Supplementary Note: Sequence changes in a nanobody directed at an ATP synthase delta/epsilon subunit domain

The most distinctive residue of this site is an asparagine, a polar side chain set among isoleucines, a valine and a phenylalanine on a strand-rich face. The face belongs to the ATP synthase F1 complex delta/epsilon subunit N-terminal domain-containing protein of a Bacillota bacterium, and the sequence shown may be only one domain of it. Every structure and outcome below was computed, not measured: each effect on binding was inferred from how convincing a predicted interface looked.

Target sequence: MNNLFDVDIICDEKPTISFEATLINVKTSSGVRGIMANCDPVVAILIPSVIEIVKDNNRNKIRIGEGFLSFNKKATILVKDYEAI

Starting nanobody: QVQLQESGGGLVQAGGSLRLSCAVSGIIFSKSIMYWYRQAPGKQRELVAIIISEGLPTYADSAKGRFTISRDNTKNTVYLQMDNLKPEDTAVYYCNARRRSSEYWGQGTQVTVSS

Predicted structure:
């Protein structure tokens, strides 16, 4: 499947988590946004929320604090915190 | 009281496999992020793998392609399947759990890989 893209979630106090996804759904300051491998480059401010991550027909969720998304073929998510839910 | 208990370590020849387990009690396991670290003699402890949920593993470069982290929330257990083991994988392997601001460590299990 050629629709995978890499995702890093980075914060100061915890190790970086890294995985592949076919889709991530994020909540930005301007609304909900779905990111897929073929999306144009985008930067956005992330609000505290639950990120939804899709890979291999599985949906996964992570709680994040406020942060920043940069996507260009790879998603880099800088956040104040991340937690399992 | 929180307890993390590793098991499954031992002596194995290079190219072999081991499966480590870490049984967890005293915390809400399903809401905890689980980690494997290792520490070789004279070296600093290093991250091996992270699992946030069954579908979200992260691997250090040294583990990619050879190790698989998994978890079973019905058994409150995290696993590390280690394949194609090399002498440089010799270390004490530690289970670590984080939930909110709390962090807990197991006692470690020795893995020794002979050439």
């Amino acid at each position: 499947m050629n629709n995978l893209f890499d995702v890093d979630i980075i914060c100061d106090e915890k190790p970086t988590i890294s995985f592949e996804a076919t889709l991530i759904n994020v909540k930005t300051s301007s609304g909900v946004r779905g990111i897929m491998a073929n999306c144009d480059p985008v930067v956005a401010i992330l609000i505290p929320s639950v990120i939804e991550i899709v890979k291999d027909n599985n949906r996964n969720k992570i709680r994040i604090g406020e942060g920043f998304l940069s996507f260009n073929k790879k998603a880099t998510i800088l956040v104040k915190d991340y937690e399992a839910i | 009281q929180v307890q993390l208990q590793e098991s499954g370590g031992g002596l194995v020849q290079a190219g072999g496999s081991l499966r480590l387990s870490c049984a967890v009690s005293g915390i809400i396991f399903s809401k905890s992020i689980m980690y494997w670290y290792r520490q070789a003699p004279g070296k600093q402890r290093e991250l091996v793998a992270i699992i946030i949920s069954e579908g979200l593993p992260t691997y250090a470069d040294s583990a990619k392609g050879r190790f698989t982290i998994s978890r079973d929330n019905t058994k409150n257990t995290v696993y590390l399947q280690m394949d194609n083991l090399k002498p440089e994988d010799t270390a004490v392997y530690y289970c670590n759990a984080r939930r909110r601001s709390s962090e807990y460590w197991g006692q470690g299990t020795q893995v020794t890989v002979s050439s």

Numbering ran sequentially along each chain. The asparagine was target Asn60. In the starting model, binder Ser53 and the backbone of Gly55, both in CDR2, hydrogen-bonded to it, while Leu56 packed against it and against target Phe19 and Ile53. Binder Ile52 covered target Ile17, Ile62 and Ala84, and Thr58 held target Ser18. CDR1 residues Ile33 and Tyr35 met target Tyr82, Glu83 and Pro15, and CDR3 residue Arg98 reached target Glu13 and Lys14. Each round below was compared with the baseline, the best design up to that point.

Round 1. The changes were lysine 31 to tyrosine in CDR1 and leucine 56 to tyrosine in CDR2. Lys31 had only brushed target Ala84 and Ile85; Leu56 had packed on target Phe19, Ile53 and Asn60. Together the changes were predicted to weaken binding greatly, and the baseline stood. Neither tyrosine could be placed reliably. Tyrosine is bulkier and more polar than leucine, which may have suited the nonpolar surroundings of position 56 poorly.

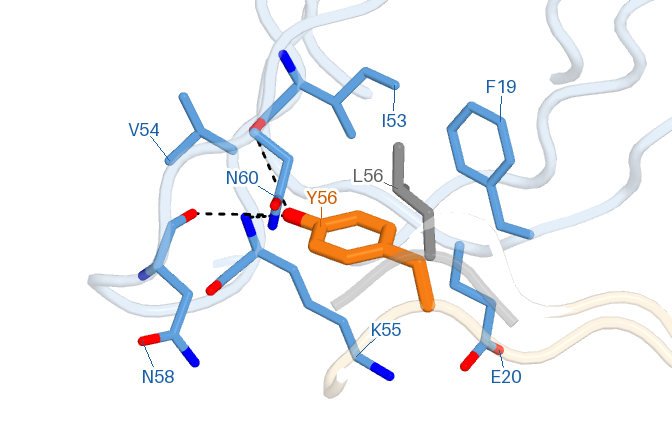
Binder leucine 56 to tyrosine, with the old side chain in gray, the new one in orange and target residues, including Phe19, Ile53 and Asn60, in blue. Dashes in these pictures mark polar contacts in a single prediction; the description keeps to bonds found in a majority of the models.

Round 2. Three CDR2 changes were combined: glycine 55 to serine, leucine 56 to aspartate and threonine 58 to arginine. Gly55 had given a backbone hydrogen bond to target Asn60, Leu56 had packed on Phe19, Ile53 and Asn60, and Thr58 had packed on Ile17 and Ser18 while hydrogen-bonding to the Ser18 backbone. Predicted target affinity was far lower than the baseline's, which was kept. No dependable placement emerged for the new residues. Charged aspartate was probably a poor replacement for leucine beside nonpolar target side chains.

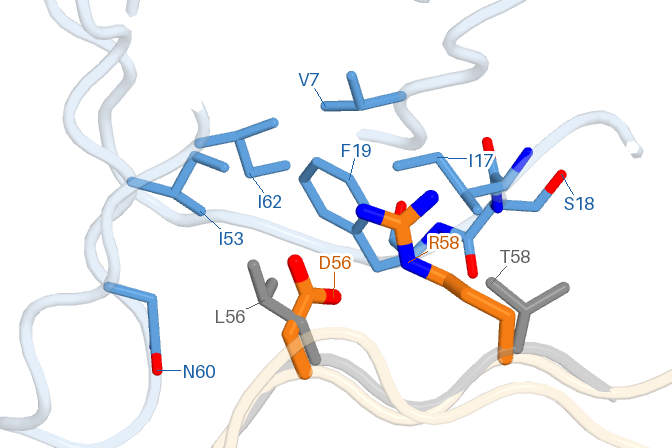
Binder threonine 58 to arginine and leucine 56 to aspartate, laid onto the earlier design's pose, near target Ile17, Ser18, Phe19 and Ile53.

Round 3. Serine 32 to tyrosine in CDR1 was paired with arginine 98 to asparagine in CDR3. Ser32 had lightly touched target Ala84; Arg98 had hydrogen-bonded to the Glu13 backbone and packed on Lys14. The affinity conferred by the pair was predicted to trail the baseline's by a wide margin, so neither change was retained. Tyr32 still touched only Ala84, and Asn98 had no steady contact. Binder Arg100 gained a salt bridge with target Glu83, evidently without compensating. The shorter asparagine probably could not replace arginine's reach.

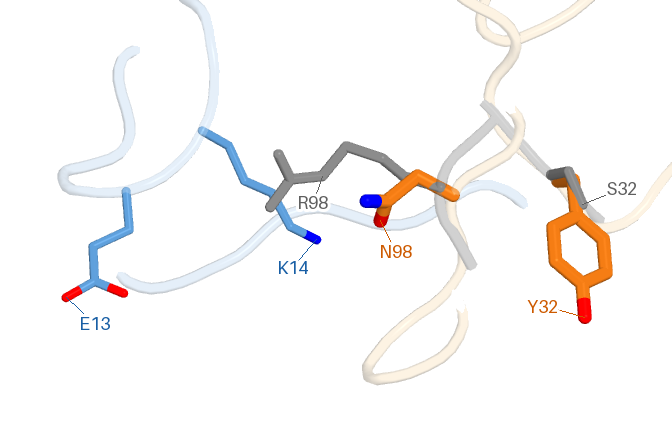
Binder arginine 98 to asparagine and serine 32 to tyrosine, with target Glu13 and Lys14.

Round 4. Serine 53 to tyrosine and leucine 56 to arginine were both made in CDR2. Ser53 had hydrogen-bonded to target Asn60, and Leu56 had packed on Phe19, Ile53 and Asn60. This variant was predicted to bind the target much less tightly than the baseline, which remained in place. Neither new side chain was positioned with confidence. A charged arginine in place of leucine was a likely liability, though the two changes cannot be separated.

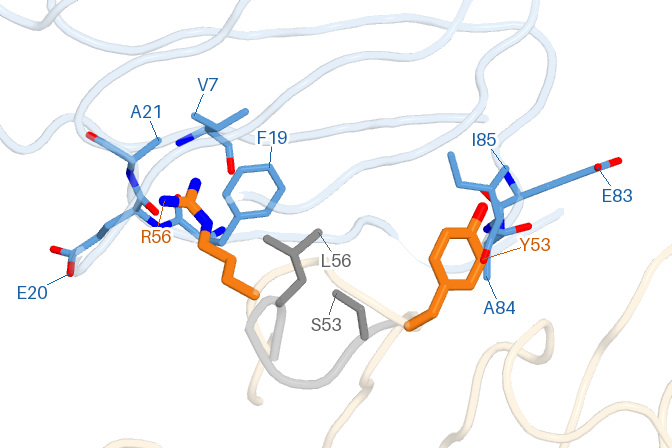
Binder leucine 56 to arginine and serine 53 to tyrosine, laid onto the earlier design's pose, near target Phe19, Glu20, Ala84 and Ile85.

Round 5. Glycine 55 to valine was joined to threonine 58 to serine, again in CDR2. Gly55 had supplied the backbone hydrogen bond to target Asn60; Thr58 had packed on Ile17 and Ser18 and bonded to the Ser18 backbone. The predicted bond with the target was far weaker than in the baseline, and both changes were dropped. The interface around them was not resolved convincingly. Serine lacks threonine's methyl group, a possible loss of packing, but valine 55 may have mattered as much.

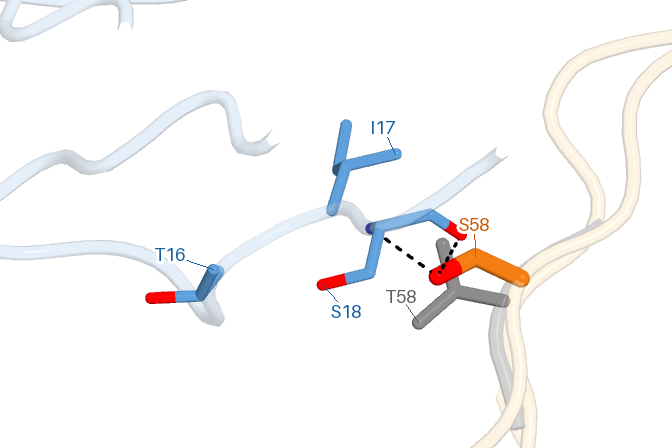
Binder threonine 58 to serine, with target Thr16, Ile17 and Ser18.

Round 6. The changes were serine 32 to tryptophan in CDR1, with isoleucine 50 to glycine and threonine 58 to serine in CDR2. Ser32 had touched target Ala84 lightly, Ile50 had packed on Pro15, and Thr58 had held Ile17 and Ser18. What this combination did to binding, by prediction, was weaken it severely; the baseline was unchanged. None of the three new residues had a trustworthy position. Glycine has no side chain with which to replace isoleucine's nonpolar packing, a plausible part of the loss.

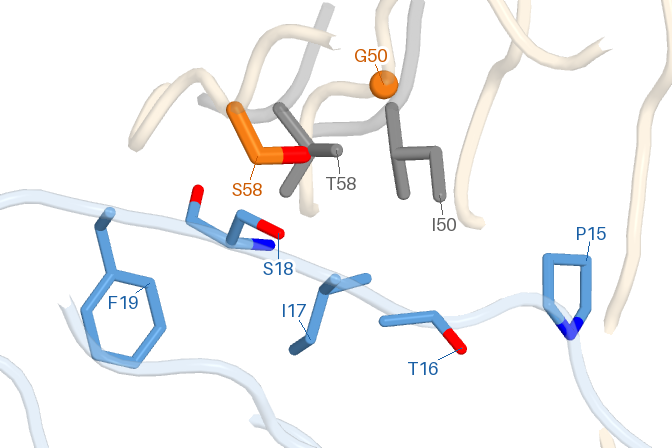
Binder threonine 58 to serine and isoleucine 50 to glycine, with target Pro15, Ile17, Ser18 and Phe19.

Round 7. A single change, proline 57 to isoleucine, was made in CDR2. Pro57 had made only slight contact with target Ser18 and Phe19. Predicted target affinity was higher than the baseline's, and Ile57 was carried forward. It touched the same two residues just as lightly, so the contacts do not explain the gain.

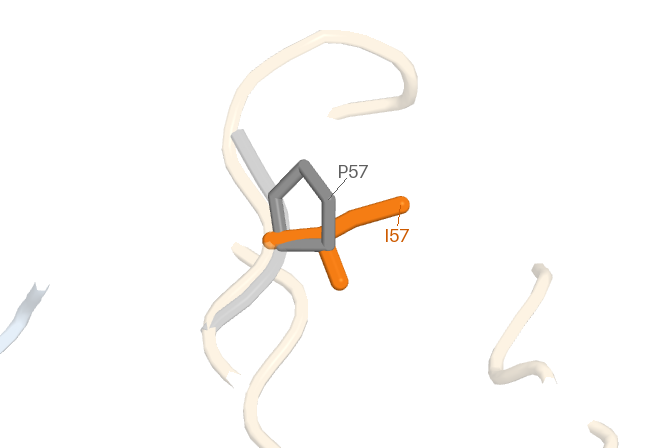
Binder proline 57 to isoleucine, with no target residue close enough to be drawn.

Round 8. Isoleucine 33 to threonine in CDR1, leucine 56 to isoleucine in CDR2 and arginine 98 to tryptophan in CDR3 were tried together. In the new baseline Ile33 packed on target Tyr82, Glu83 and Ala84, Leu56 on Phe19, Ile53 and Asn60, and Arg98 on Lys14. The affinity conferred by the trio was predicted to exceed the baseline's, and all three changes were carried forward. Thr33 touched its neighbors only lightly, Ile56 added target Ile62, and Trp98 stayed on Lys14; binder Ile52 also gained Tyr82. Replacing arginine removed a positive charge beside a positive lysine, which may have helped, but no single change can be credited.

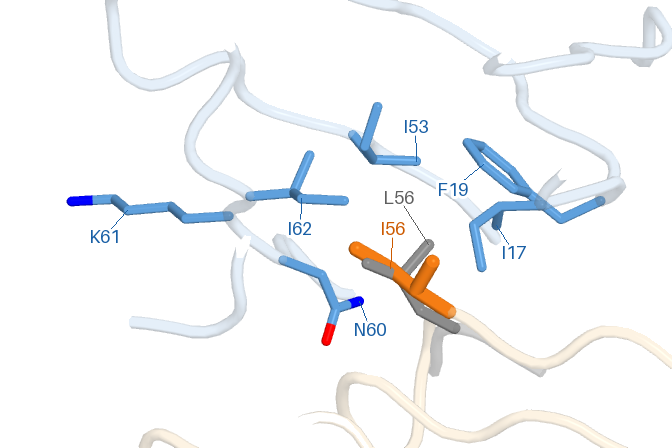
Binder leucine 56 to isoleucine, with target Phe19, Ile53, Asn60 and Ile62.

Round 9. Two CDR3 changes were made, arginine 100 to glycine and glutamate 103 to glutamine. Arg100 had grazed target Glu83, and Glu103 had no steady contact. This variant was predicted to bind the target about as tightly as the baseline, which was retained without them. Gly100 lay lightly against Lys14 and Glu83, and Gln103 touched nothing steadily. Such marginal contacts probably left little to lose.

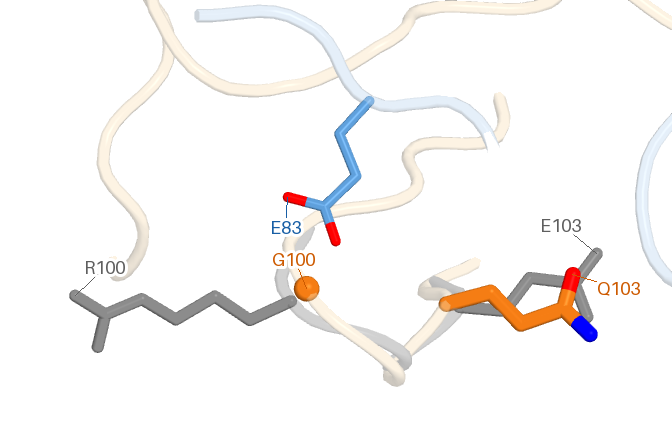
Binder arginine 100 to glycine and glutamate 103 to glutamine, with target Glu83.

Round 10. Threonine 58 to asparagine was tested alone in CDR2. Thr58 had packed on target Ser18 and hydrogen-bonded to its backbone. The predicted bond with the target was far weaker than in the baseline, and threonine was kept. Asn58 preserved the hydrogen bond but not the packing, while the Gly55 backbone bond to target Asn60 and the contact of binder Ile56 with Ile62 disappeared. Asparagine is more polar than threonine and lacks its methyl group, so the hydrogen bond alone was apparently insufficient.

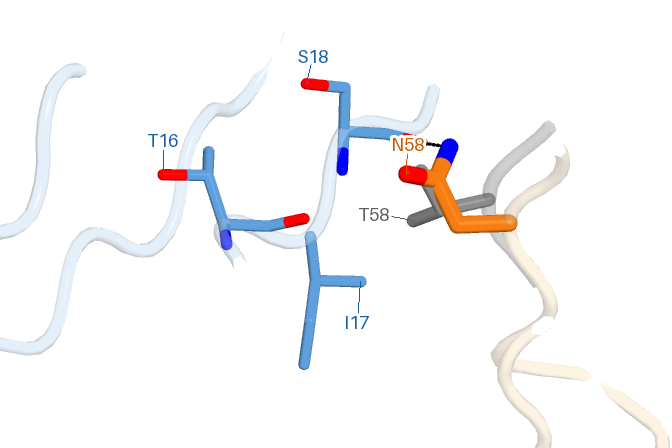
Binder threonine 58 to asparagine, with target Thr16, Ile17 and Ser18.

Round 11. Glycine 55 to isoleucine in CDR2 accompanied arginine 100 to glycine in CDR3. Gly55 had offered its backbone hydrogen bond to target Asn60; Arg100 had barely met Glu83. What the pair did to binding, as predicted, was strengthen it, and both changes entered the baseline. Ile55 packed broadly on target Ile53, Val54, Lys55, Asn58, Arg59 and Asn60, and Ser53 now packed on Asn60. A large nonpolar side chain where glycine had none is the likelier source of the gain, since glycine 100 had appeared in the neutral round 9.

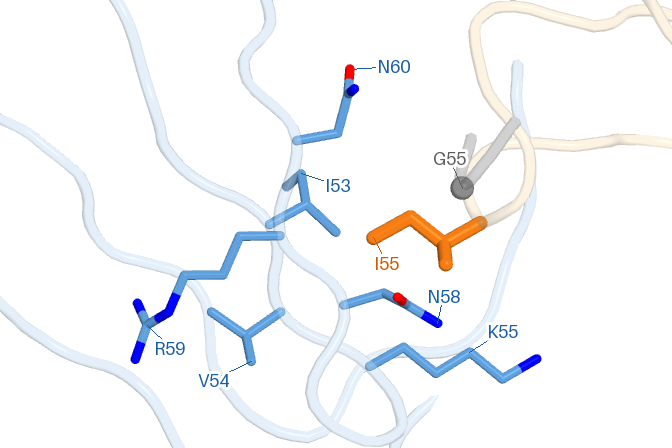
Binder glycine 55 to isoleucine, with target Ile53, Val54, Lys55, Asn58, Arg59 and Asn60.

Round 12. Tyrosine 35 to tryptophan in CDR1, threonine 58 to isoleucine in CDR2 and glycine 100 to alanine in CDR3 were combined. Tyr35 had packed on target Pro15 and hydrogen-bonded to Tyr82, Thr58 had held Ile17 and Ser18, and Gly100 had skimmed Lys14 and Glu83. Predicted target affinity was far lower than the baseline's, and none was adopted. The new side chains had no secure placement. Isoleucine cannot make threonine's side-chain hydrogen bond, one likely cost among several possible ones.

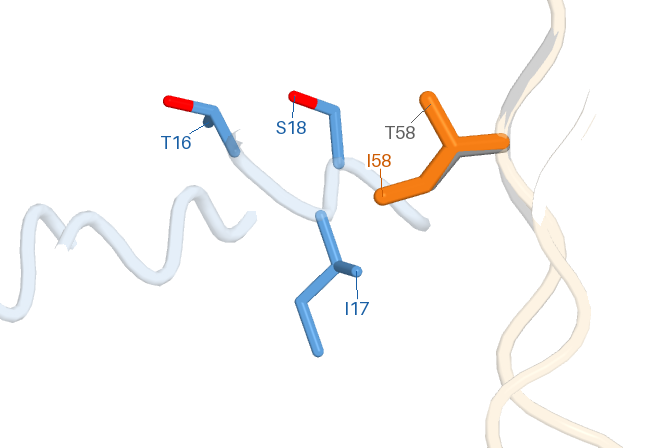
Binder threonine 58 to isoleucine, laid onto the earlier design's pose, near target Thr16, Ile17 and Ser18.

Round 13. Three leucines were introduced: serine 32 to leucine in CDR1, and isoleucine 52 and isoleucine 57 to leucine in CDR2. Ser32 had lightly touched target Ala84, Ile52 had packed on Ile62, Tyr82 and Ala84, and Ile57 had skirted Ser18 and Phe19. The affinity conferred by these changes was predicted to trail the baseline's by a large margin, and they were set aside. The old contacts persisted, Leu57 also brushed Ile17, and the Gly100 backbone gained a hydrogen bond to Lys14. The contacts therefore give no reason for the loss.

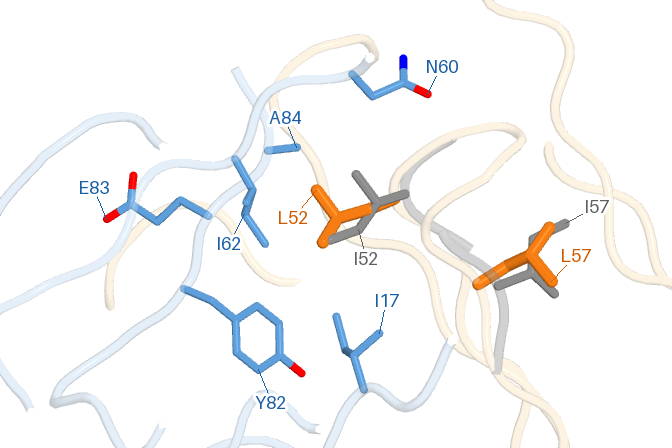
Binder isoleucine 52 and isoleucine 57 to leucine, with target Ile17, Ile62, Tyr82 and Ala84.

Round 14. Threonine 33 to isoleucine in CDR1 was paired with threonine 58 to serine in CDR2. Thr33 had lightly touched target Tyr82, Glu83 and Ala84; Thr58 had packed on Ile17 and Ser18 and bonded to the Ser18 backbone. This variant was predicted to bind the target less tightly than the baseline, which stayed as it was. Ile33 packed more firmly on the same residues and Ser58 kept its contacts, but binder Ile56 lost Ile62. Serine's missing methyl group may have contributed.

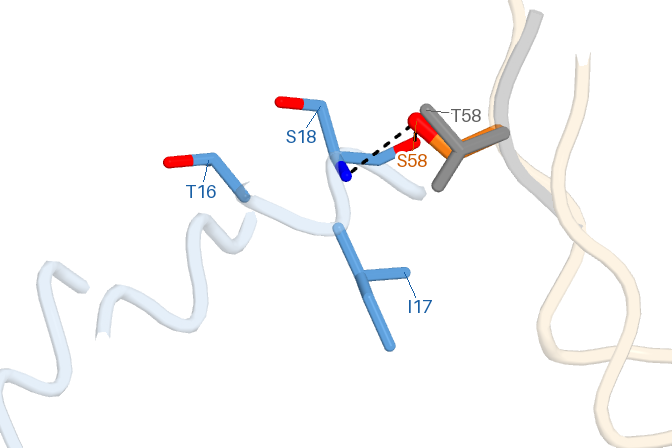
Binder threonine 58 to serine in the round that also changed position 33, with target Thr16, Ile17 and Ser18.

Round 15. Tyrosine 35 to tryptophan was tested alone in CDR1. Tyr35 had packed on target Pro15 and hydrogen-bonded to Tyr82. The predicted bond with the target was far weaker than in the baseline, and tyrosine was retained. Trp35 still packed on Pro15, but the hydrogen bond was gone, as was the contact of framework residue Leu47 with Pro15. Tryptophan is aromatic but lacks tyrosine's hydroxyl, which probably accounts for part of the loss.

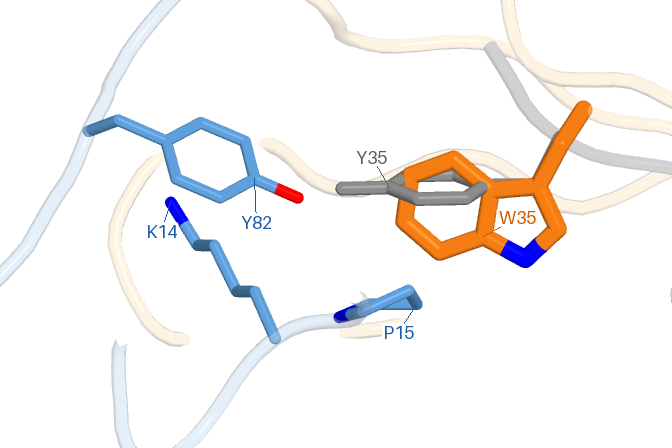
Binder tyrosine 35 to tryptophan, with target Lys14, Pro15 and Tyr82.

Round 16. Lysine 31 to isoleucine in CDR1 was combined with threonine 58 to serine in CDR2. Lys31 had packed on target Ile85, and Thr58 had held Ile17 and Ser18. What the two changes did to binding, in the prediction, was weaken it, and the baseline was kept. Both new residues reproduced the old contacts, yet binder Ile56 again lost Ile62. The smaller serine may have loosened the neighboring packing, though isoleucine 31 cannot be excluded as a cause.

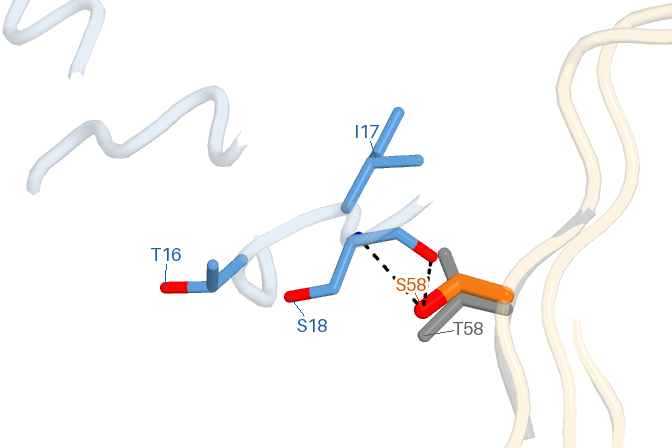
Binder threonine 58 to serine in the round that also changed position 31, with target Thr16, Ile17 and Ser18.

Round 17. Isoleucine 57 to phenylalanine in CDR2 was made with glycine 100 to tyrosine in CDR3. Ile57 had lightly touched target Ser18 and Phe19, and Gly100 had done likewise with Lys14 and Glu83. Predicted target affinity was lower than the baseline's, so neither aromatic was adopted. Phe57 also grazed Ile17, Tyr100 also grazed Asp81, and binder Ile56 gained packing on Ile17. These small additions do not explain the decline.

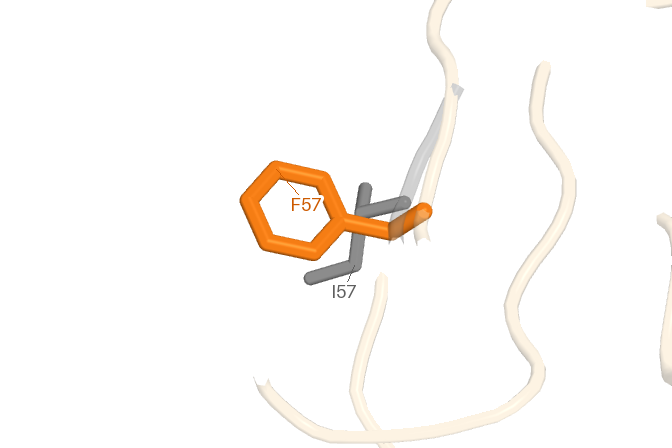
Binder isoleucine 57 to phenylalanine, with no target residue close enough to be drawn.

Round 18. The changes were tyrosine 35 to aspartate in CDR1, with serine 53 to lysine and isoleucine 56 to leucine in CDR2. Tyr35 had packed on target Pro15 and bonded to Tyr82, Ser53 had packed on Asn60, and Ile56 had packed on Phe19, Ile53, Asn60 and Ile62. The affinity conferred by the three was predicted to trail the baseline's, which was left intact. Lys53 gained a hydrogen bond to the Ile85 backbone, and Leu56 matched isoleucine's contacts. The backbones of Ile55 and Gly100 gained hydrogen bonds to Asn60 and Lys14, respectively. Asp35, however, barely met Pro15, and binder Leu47 and Ile52 lost Pro15 and Ile62. Small, charged aspartate was probably a poor stand-in for tyrosine.

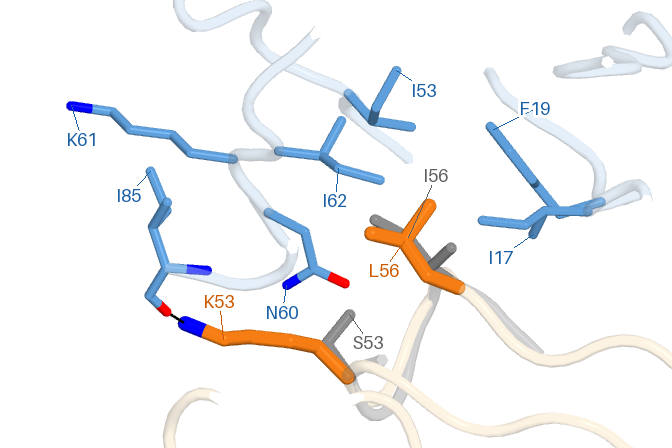
Binder isoleucine 56 to leucine and serine 53 to lysine, with target Phe19, Ile53, Asn60, Ile62 and Ile85.

The best design overall was the baseline established in round 11, predicted to bind far better than the starting nanobody. It carried threonine 33, isoleucines 55, 56 and 57, tryptophan 98 and glycine 100.

Final nanobody: QVQLQESGGGLVQAGGSLRLSCAVSGIIFSKSTMYWYRQAPGKQRELVAIIISEIIITYADSAKGRFTISRDNTKNTVYLQMDNLKPEDTAVYYCNAWRGSSEYWGQGTQVTVSS

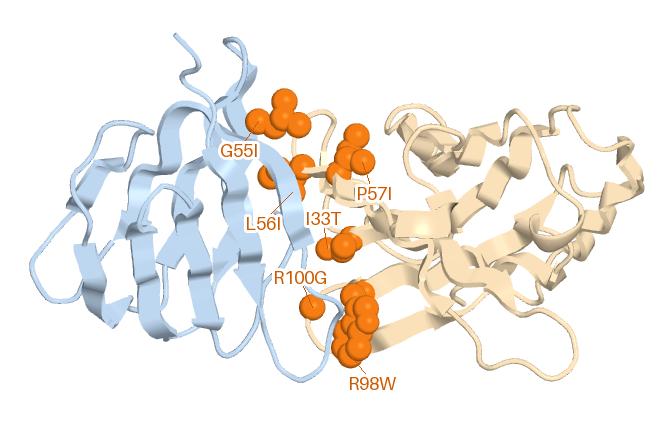
The whole final complex, with the target in pale blue, the binder in pale orange and the side chains that differ from the start as orange spheres.

What this target wants from a binder, as far as the predictions favor it, is a nonpolar CDR2 surface with a few exact polar contacts. Position 56 needs an uncharged aliphatic side chain against target Phe19, Ile53, Asn60 and Ile62; designs with tyrosine, aspartate or arginine there fared badly, always alongside other changes. Isoleucine is favored at position 55, where it spreads over target residues 53 to 55 and 58 to 60, although serine and valine failed in earlier combinations.

Position 58 favors threonine, which both packs and hydrogen-bonds at target Ser18. Asparagine failed there alone, and every combination containing serine, isoleucine or arginine lost. Position 35 favors tyrosine, for packing on target Pro15 and bonding to Tyr82; tryptophan alone was much worse. Isoleucine at position 50 supports the Pro15 contact, and its loss to glycine came in a failed combination.

At position 57, isoleucine was better than proline for reasons the contacts do not show, and neither leucine nor phenylalanine helped in combination. Tryptophan 98 suits the edge near target Lys14, and threonine 33 was acceptable beside Tyr82, but both arrived in a group and their separate value is unknown. Position 100 tolerated glycine. The main things to avoid are charge at position 56, any replacement of threonine 58 tried here, and the loss of tyrosine 35. Added contacts alone are a poor guide, since several designs gained them and were still predicted to bind less well.